The target was an autophagy-related protein.

Target sequence: MKSSFKETHAFLKRKSESELIRAQYPDRIPIICERAENSDIAEIDKIKYMVPYDLTVGQFAYVIRKRIKLESQKALFIFIDEILPPAGGLMSAIYAEHRDQDGFLYVKYSGENTFGAA

Starting minibinder sequence: MTKEDADELIWTDIAVYVASLRRAGVSSEERKKKARKRIAEFKELVKEHGLDDLVKELEEMIDQ

Structure prediction before any mutation:
């Protein structure tokens, strides 16, 4: 399993990066999206995303499905703080409530609907 | 704007566009047609940042 963004980047570096994104792209939400541990779903090749304020959870899940080339019959679940948010929820609302102190929203994806159940 | 930022922003713009068309009930064939038109709108930005492979990646994504 590859080391996470938090494990490979110091807090001050992560905070500096998120602040730069917010300054350059003020209408975007900075997101780190990584595979949940013990999932057998494909690993993503890009973890950093800058998404518009009006994107829903369901739309973001679709973006991730396309990034990992997930077959249409296979399930994908998105977790924030180990909670499965509703598909119609706005990523911007989740960011306001759940963003990390470093300024990124941390998202996990899995092929299973229970966080860490693999 | 860095090359990596441009790559991500363009790729995500197209993916989000297709997601919104799908949610609106647009047929798969019409979604592909509309997405290809939108990809063409990025042609100059793609050339500016040397993202020649990105167009191929986008075509593969919309054909999934």

All structures and effects were computed, by comparing predicted interfaces, and none was measured.

The first round made the edits E8W/V18I in the binder's first helix. Glu8 had rested against the target's Tyr49 and hydrogen-bonded to its Met50 backbone, while Val18 had touched its Tyr62. The result was a poorer predicted binder, so the starting design remained the template. Ile18 kept its partner, but Trp8 lost the hydrogen bond and lay against the target's Ile21, Lys48 and Met50. The ring may have been too bulky, though either edit could have been responsible.

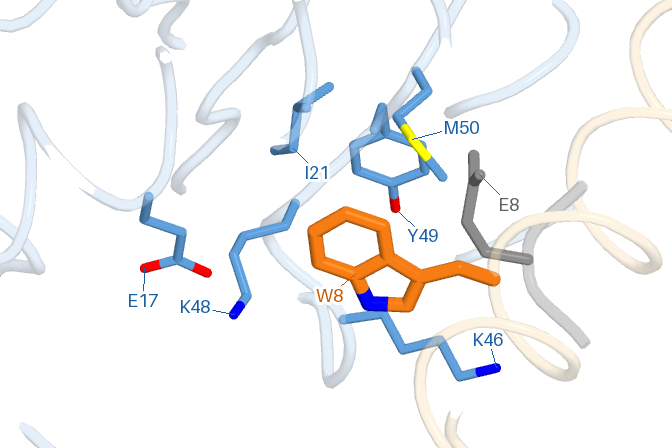
E8W near the target's Ile21, Lys48, Tyr49 and Met50, with the old side chain gray, the new one orange and target residues blue. In every panel, a dashed line is a polar contact in that particular model; the text goes by what most predictions agree on, which may be fewer bonds.

Next came A15L/Q64Y. Ala15, in the first helix, had sat against the target's Val63, and the terminal Gln64 against its Lys69. This was a far poorer predicted binder, with no reliable placement on the target. Leucine may have crowded a tight spot, but its effect could not be separated from the tyrosine's.

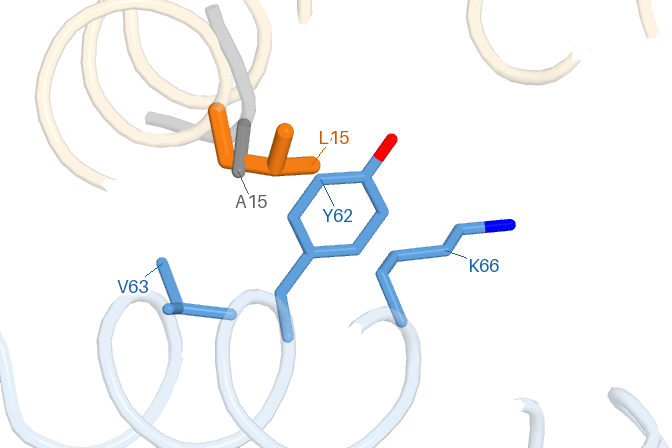
A15L beside the target's Tyr62, Val63 and Lys66.

Round three tried V18R alone, at the valine touching the target's Tyr62. A far poorer predicted binder emerged, and its position was uncertain. A long, positive side chain probably suited neither this nonpolar contact nor the lysines and arginines farther along the target's helix.

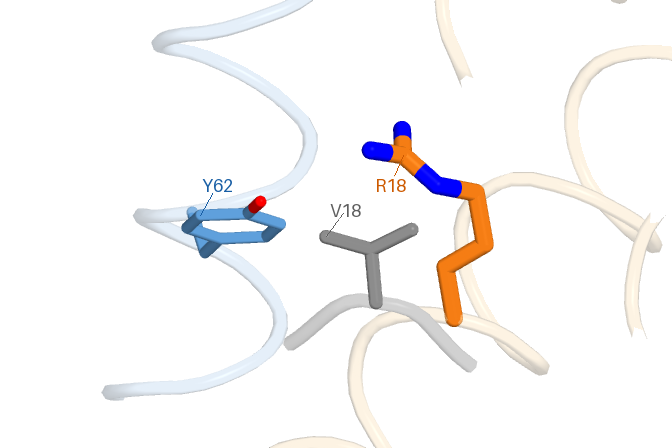
V18R beside the target's Tyr62.

A35L changed an alanine in the binder's second helix that had no consistent contact with the target. It gave a poorer predicted binder. Leu35 also stayed clear of the target, while the binder's Met61 left the target's Lys66 and its Asp13 paired with the target's Arg28. The effect was presumably indirect, perhaps through the packing of the binder's own helices.

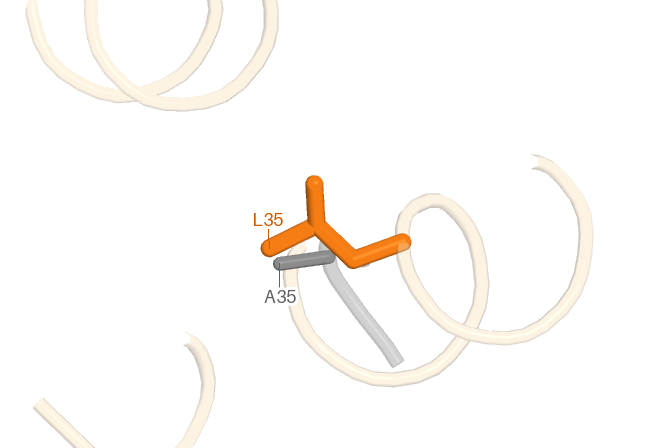
A35L, with no target residue close enough to be drawn.

Round five combined W11F/Q64E. Trp11, in the first helix, had lain on the target's Lys66 and Arg67, and Gln64 on its Lys69. The pair made a better predicted binder and became the template. Phe11 kept both partners and added the target's Val63, while Glu64 formed a salt bridge with Lys66. The binder's Asp7 and Glu8 also paired with the target's Arg67, although Val18 lost its contact. A smaller ring may have seated better and an extra acid suited the basic surface, but the credit could not be divided.

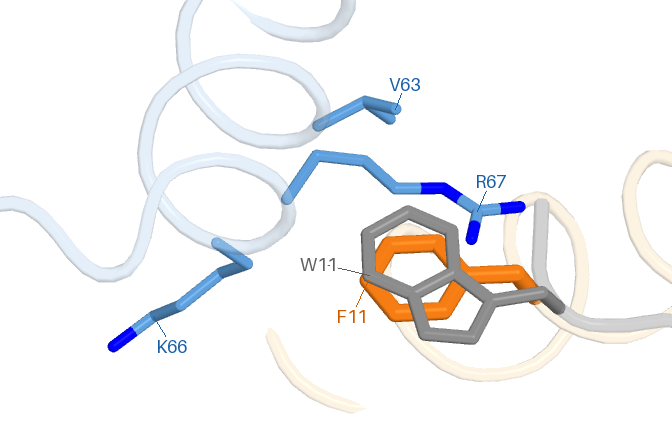
W11F among the target's Val63, Lys66 and Arg67.

E60K reversed a charge in the binder's third helix, where Glu60 had formed a salt bridge with the target's Lys69. The outcome was a far poorer predicted binder. Lys60 found no lasting partner, and although the binder's Glu57 took over Lys69, its Asp5 and Glu8 lost links to the target's Tyr25 and Lys46. Repulsion between like charges plausibly shifted the whole binder.

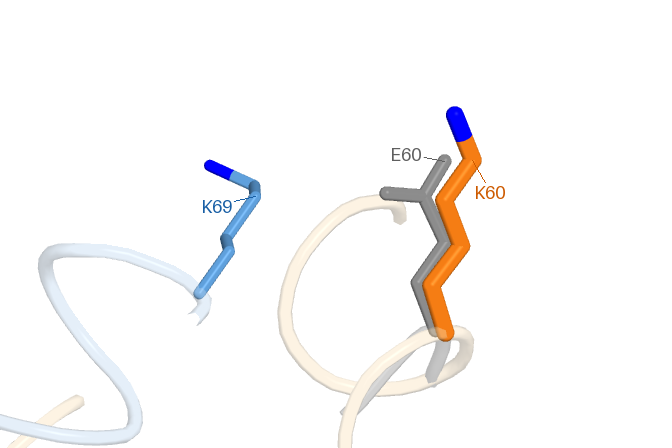
E60K near the target's Lys69.

Round seven introduced D5R/F11R into the first helix. Asp5 had hydrogen-bonded to the target's Tyr25 and touched its Met50, and Phe11 had covered its Val63, Lys66 and Arg67. This variant was a far poorer predicted binder and could not be placed with confidence. Losing the ring and adding positive charge against a basic target were likely causes, with neither edit isolated.

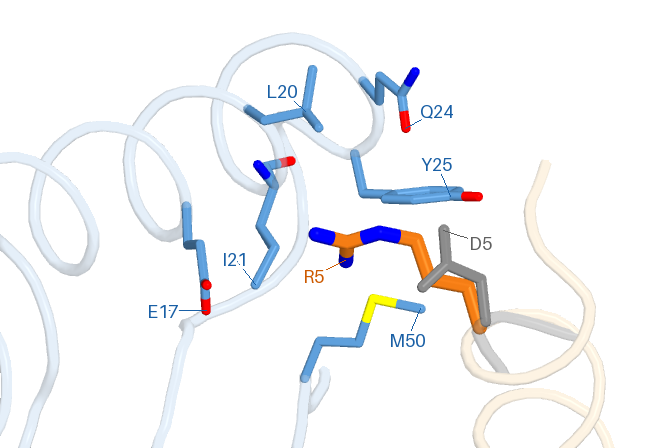
D5R, laid onto the earlier design's pose, near the target's Glu17, Ile21, Tyr25 and Met50.

F11Y added only a hydroxyl to the ring lying on the target's Val63, Lys66 and Arg67. It produced a far poorer predicted binder. Tyr11 hydrogen-bonded to the backbone of Lys66 and Arg67 but no longer reached Val63. The binder's Asp5 also lost the target's Tyr25, and Glu8 lost its bridge to Arg67. Accommodating the hydroxyl may have displaced the helix, costing more than the new hydrogen bonds returned.

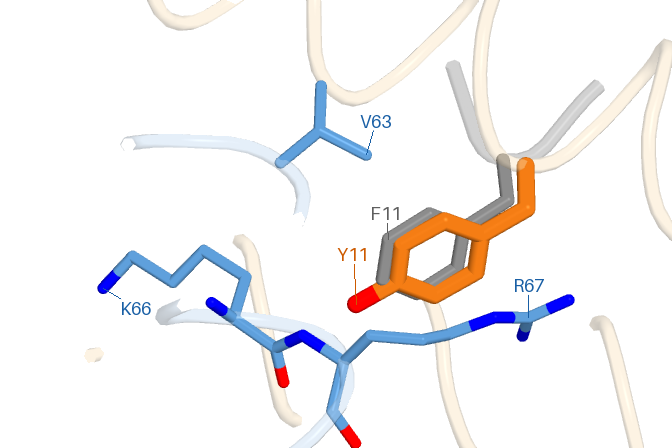
F11Y with the target's Val63, Lys66 and Arg67.

In round nine, A19L enlarged a first-helix alanine that touched the target's Tyr62. This yielded a better predicted binder, which was carried forward. Leu19 spanned the target's Gln59 and Tyr62, probably burying nonpolar surface that a methyl group could not cover. The gain came even though the binder's Glu8 lost its salt bridges to the target's Lys46 and Arg67.

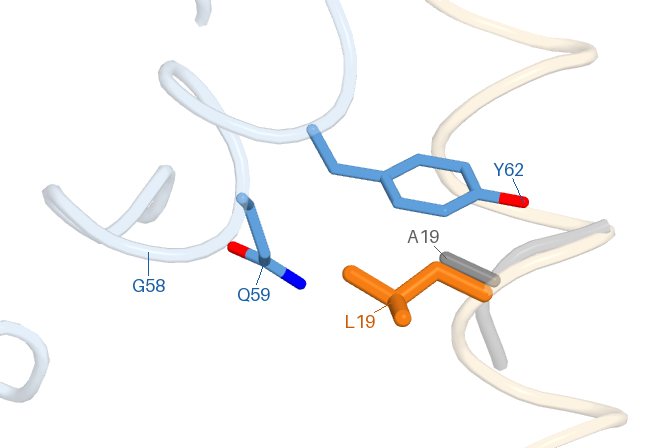
A19L beside the target's Gly58, Gln59 and Tyr62.

D5E/A15M lengthened two side chains. Asp5 had engaged the target's Tyr25 and Met50, and Ala15 its Tyr62 and Val63. Together they made a poorer predicted binder. Glu5 kept only Met50, while Met15 traded Val63 for the target's Lys66. The methionine may have been too long to sit where alanine had, though the paired edits left the cause open.

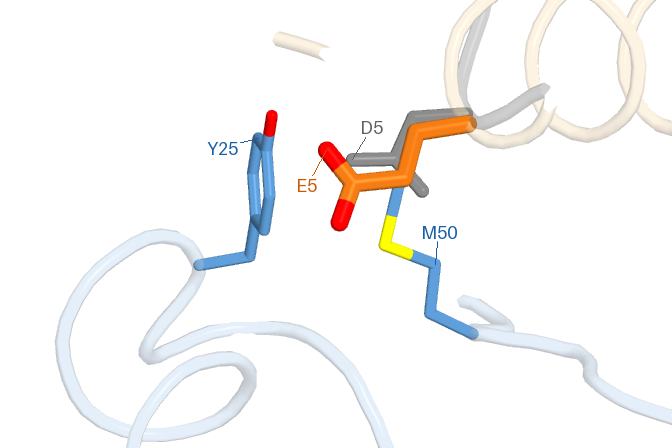
D5E near the target's Tyr25 and Met50.

Round eleven tested E8K/E57P. Glu8 had rested on the target's Lys46 and Tyr49, and Glu57, in the third helix, had just grazed its Arg67 and Lys69. What came back was a far poorer predicted binder with no dependable pose. Lysine would have faced like charges and proline could have disrupted the helix, so either might have been enough.

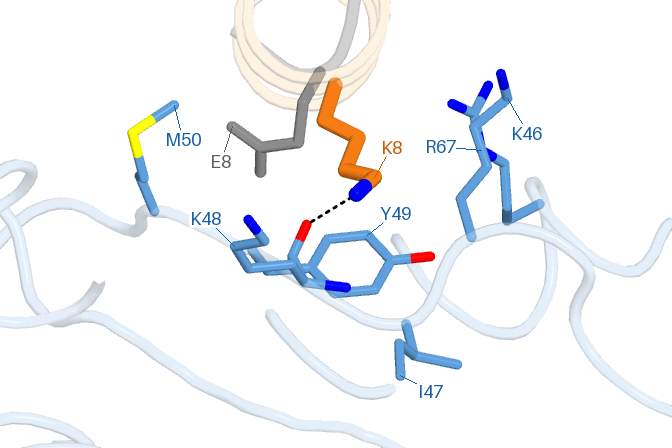
E8K near the target's Lys46, Tyr49, Met50 and Arg67.

L9I swapped isomers at a first-helix position touching the target's Tyr25, Arg28 and Met50. The design was a better predicted binder and took over as the template. Ile9 touched only Met50, the binder's Glu8 regained its bridge to the target's Lys46, and Ala15 lost the target's Val63. Isoleucine's shape may have let the helix settle differently, but the contacts did not clearly explain the gain.

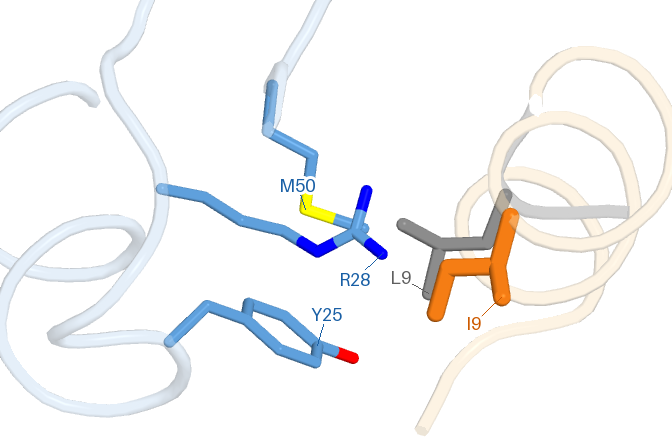
L9I with the target's Tyr25, Arg28 and Met50.

Then E8L replaced a glutamate that touched the target's Tyr49, bridged to its Lys46 and hydrogen-bonded to its Met50 backbone. It was about as good a predicted binder as the template, which stayed in place. Leu8 kept only Tyr49, but the binder's Asp7 picked up Lys46 and Ile9 reached the target's Tyr25. Those neighbors apparently compensated.

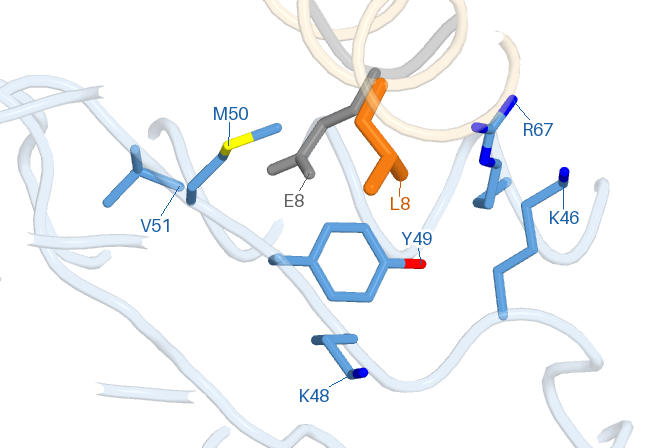
E8L near the target's Lys46, Tyr49, Met50 and Arg67.

Round fourteen made D7T, at the first-helix aspartate paired with the target's Arg67. The variant was an essentially equivalent predicted binder and was not adopted. Thr7 only brushed Arg67, suggesting that this salt bridge contributed little by itself.

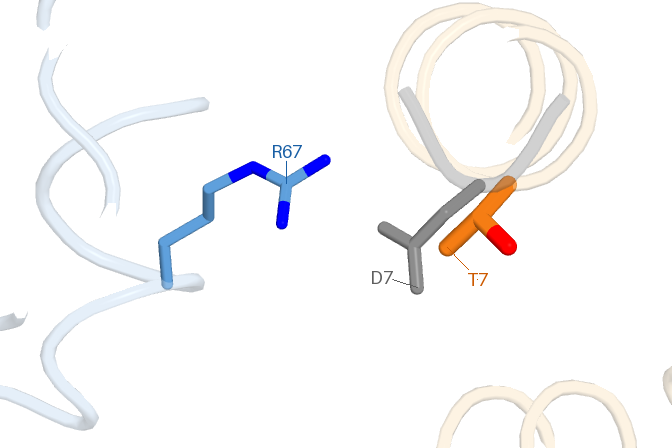
D7T beside the target's Arg67.

F11R/A15V changed the ring on the target's Val63, Lys66 and Arg67, along with the alanine against its Tyr62. A far poorer predicted binder resulted, without a trustworthy pose. Arginine at position 11 again would have met like charges, and the branched valine may have added crowding, so neither edit could be singled out.

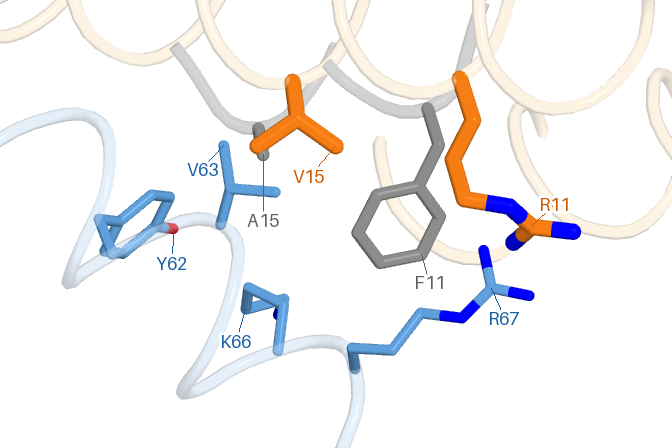
F11R/A15V with the target's Tyr62, Val63, Lys66 and Arg67.

Round sixteen paired D7Q/E8Y. Asp7 had bridged to the target's Arg67, and Glu8 had engaged its Lys46, Tyr49 and Met50. This proved a far poorer predicted binder. Gln7 scarcely reached the target's Lys46, and Tyr8 hydrogen-bonded to the target's backbone at Lys48 instead of Met50. The binder's Ile9 also slipped off Met50. The large ring may have pushed the helix aside, although losing both acids together could also have mattered.

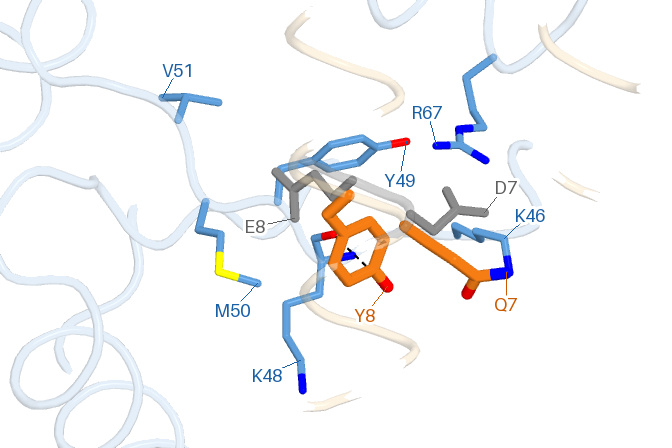
D7Q/E8Y near the target's Lys46, Lys48, Met50 and Arg67.

D5Q/E8S also replaced two acids. Asp5 had held the target's Tyr25 and Met50, and Glu8 its Lys46, Tyr49 and Met50. Here the outcome was a better predicted binder, and both edits entered the template. Gln5 touched only Met50, while Ser8 kept Tyr49 and the hydrogen bond to the Met50 backbone. The binder's Asp7 paired with the target's Lys46, and its Glu4 with the target's Lys48, despite nearing the target's Glu17. Serine may have allowed a closer approach while neighboring acids supplied the salt bridges, but neither edit was tested alone.

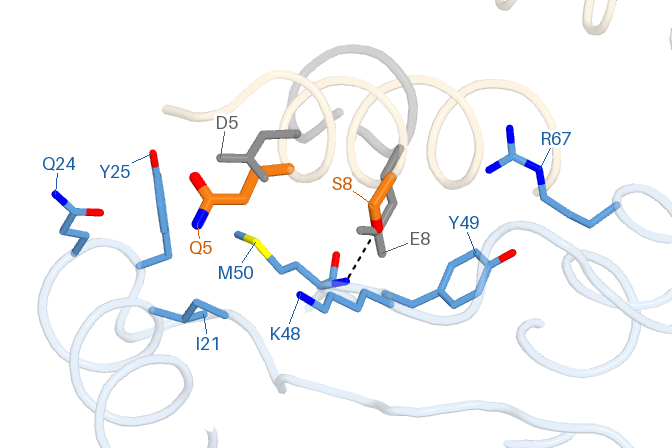
D5Q/E8S near the target's Tyr25, Lys48, Tyr49 and Met50.

Round eighteen tried A15M by itself, where alanine lay against the target's Tyr62 and Val63. It was a poorer predicted binder. Met15 again exchanged Val63 for the target's Lys66, and the binder's Glu57 and Glu60 lost their bridges to the target's Arg67 and Lys69, with Glu57 moving to Lys69. This suggested that position 15 had little spare room, consistent with the leucine and valine variants.

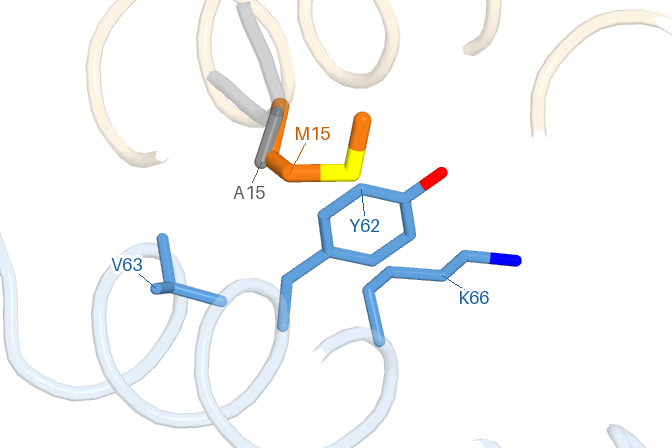
A15M with the target's Tyr62, Val63 and Lys66.

F11M put a flexible chain in place of the ring on the target's Val63, Lys66 and Arg67. The edit led to a poorer predicted binder. Met11 lost Lys66, and the binder's Ala15 lost Val63. Methionine was nonpolar, but probably could not cover the site as a flat ring did.

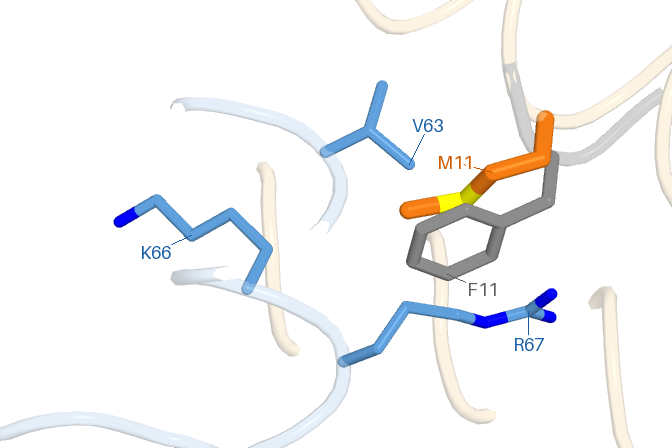
F11M among the target's Val63, Lys66 and Arg67.

The best design was therefore the template from round seventeen. It carried D5Q/E8S/L9I/W11F/A19L/Q64E and was a far better predicted binder than the start, with a confidently modelled interface.

Final sequence: MTKEQADSIIFTDIAVYVLSLRRAGVSSEERKKKARKRIAEFKELVKEHGLDDLVKELEEMIDE

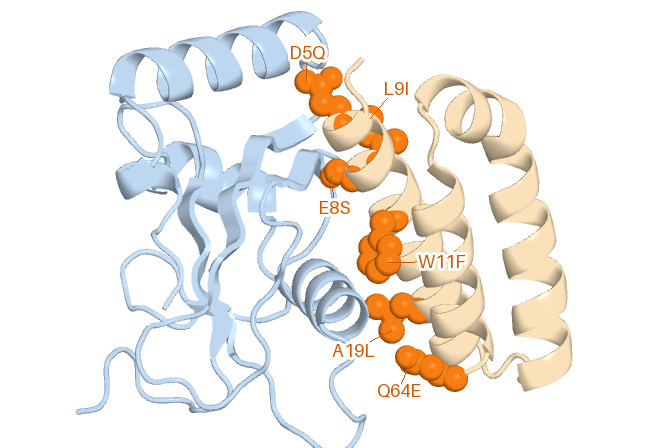
The final complex, with the target pale blue, the binder pale orange and side chains that differ from the start as orange spheres.

The predictions favored a binder whose first helix carried the nonpolar contacts: phenylalanine at 11 on the target's Val63, Lys66 and Arg67, a small alanine at 15 against its Tyr62 and Val63, leucine at 19 over its Gln59 and Tyr62, and isoleucine at 9 on its Met50. Serine at 8, hydrogen-bonded to the Met50 backbone, was favored together with glutamine at 5. Around this core, acids at binder positions 4, 7, 57, 60 and 64 met the target's lysines and arginines. The acid at 60 appeared important, whereas those at 7 and 8 could each be replaced.

The predictions argued against positive charge at binder positions 18 and 60, tyrosine or methionine at 11, extra bulk at 15, and leucine at 35. On the weaker evidence of paired edits, they also disfavored large rings at 8, positive charge at 5, 8 and 11, and proline at 57.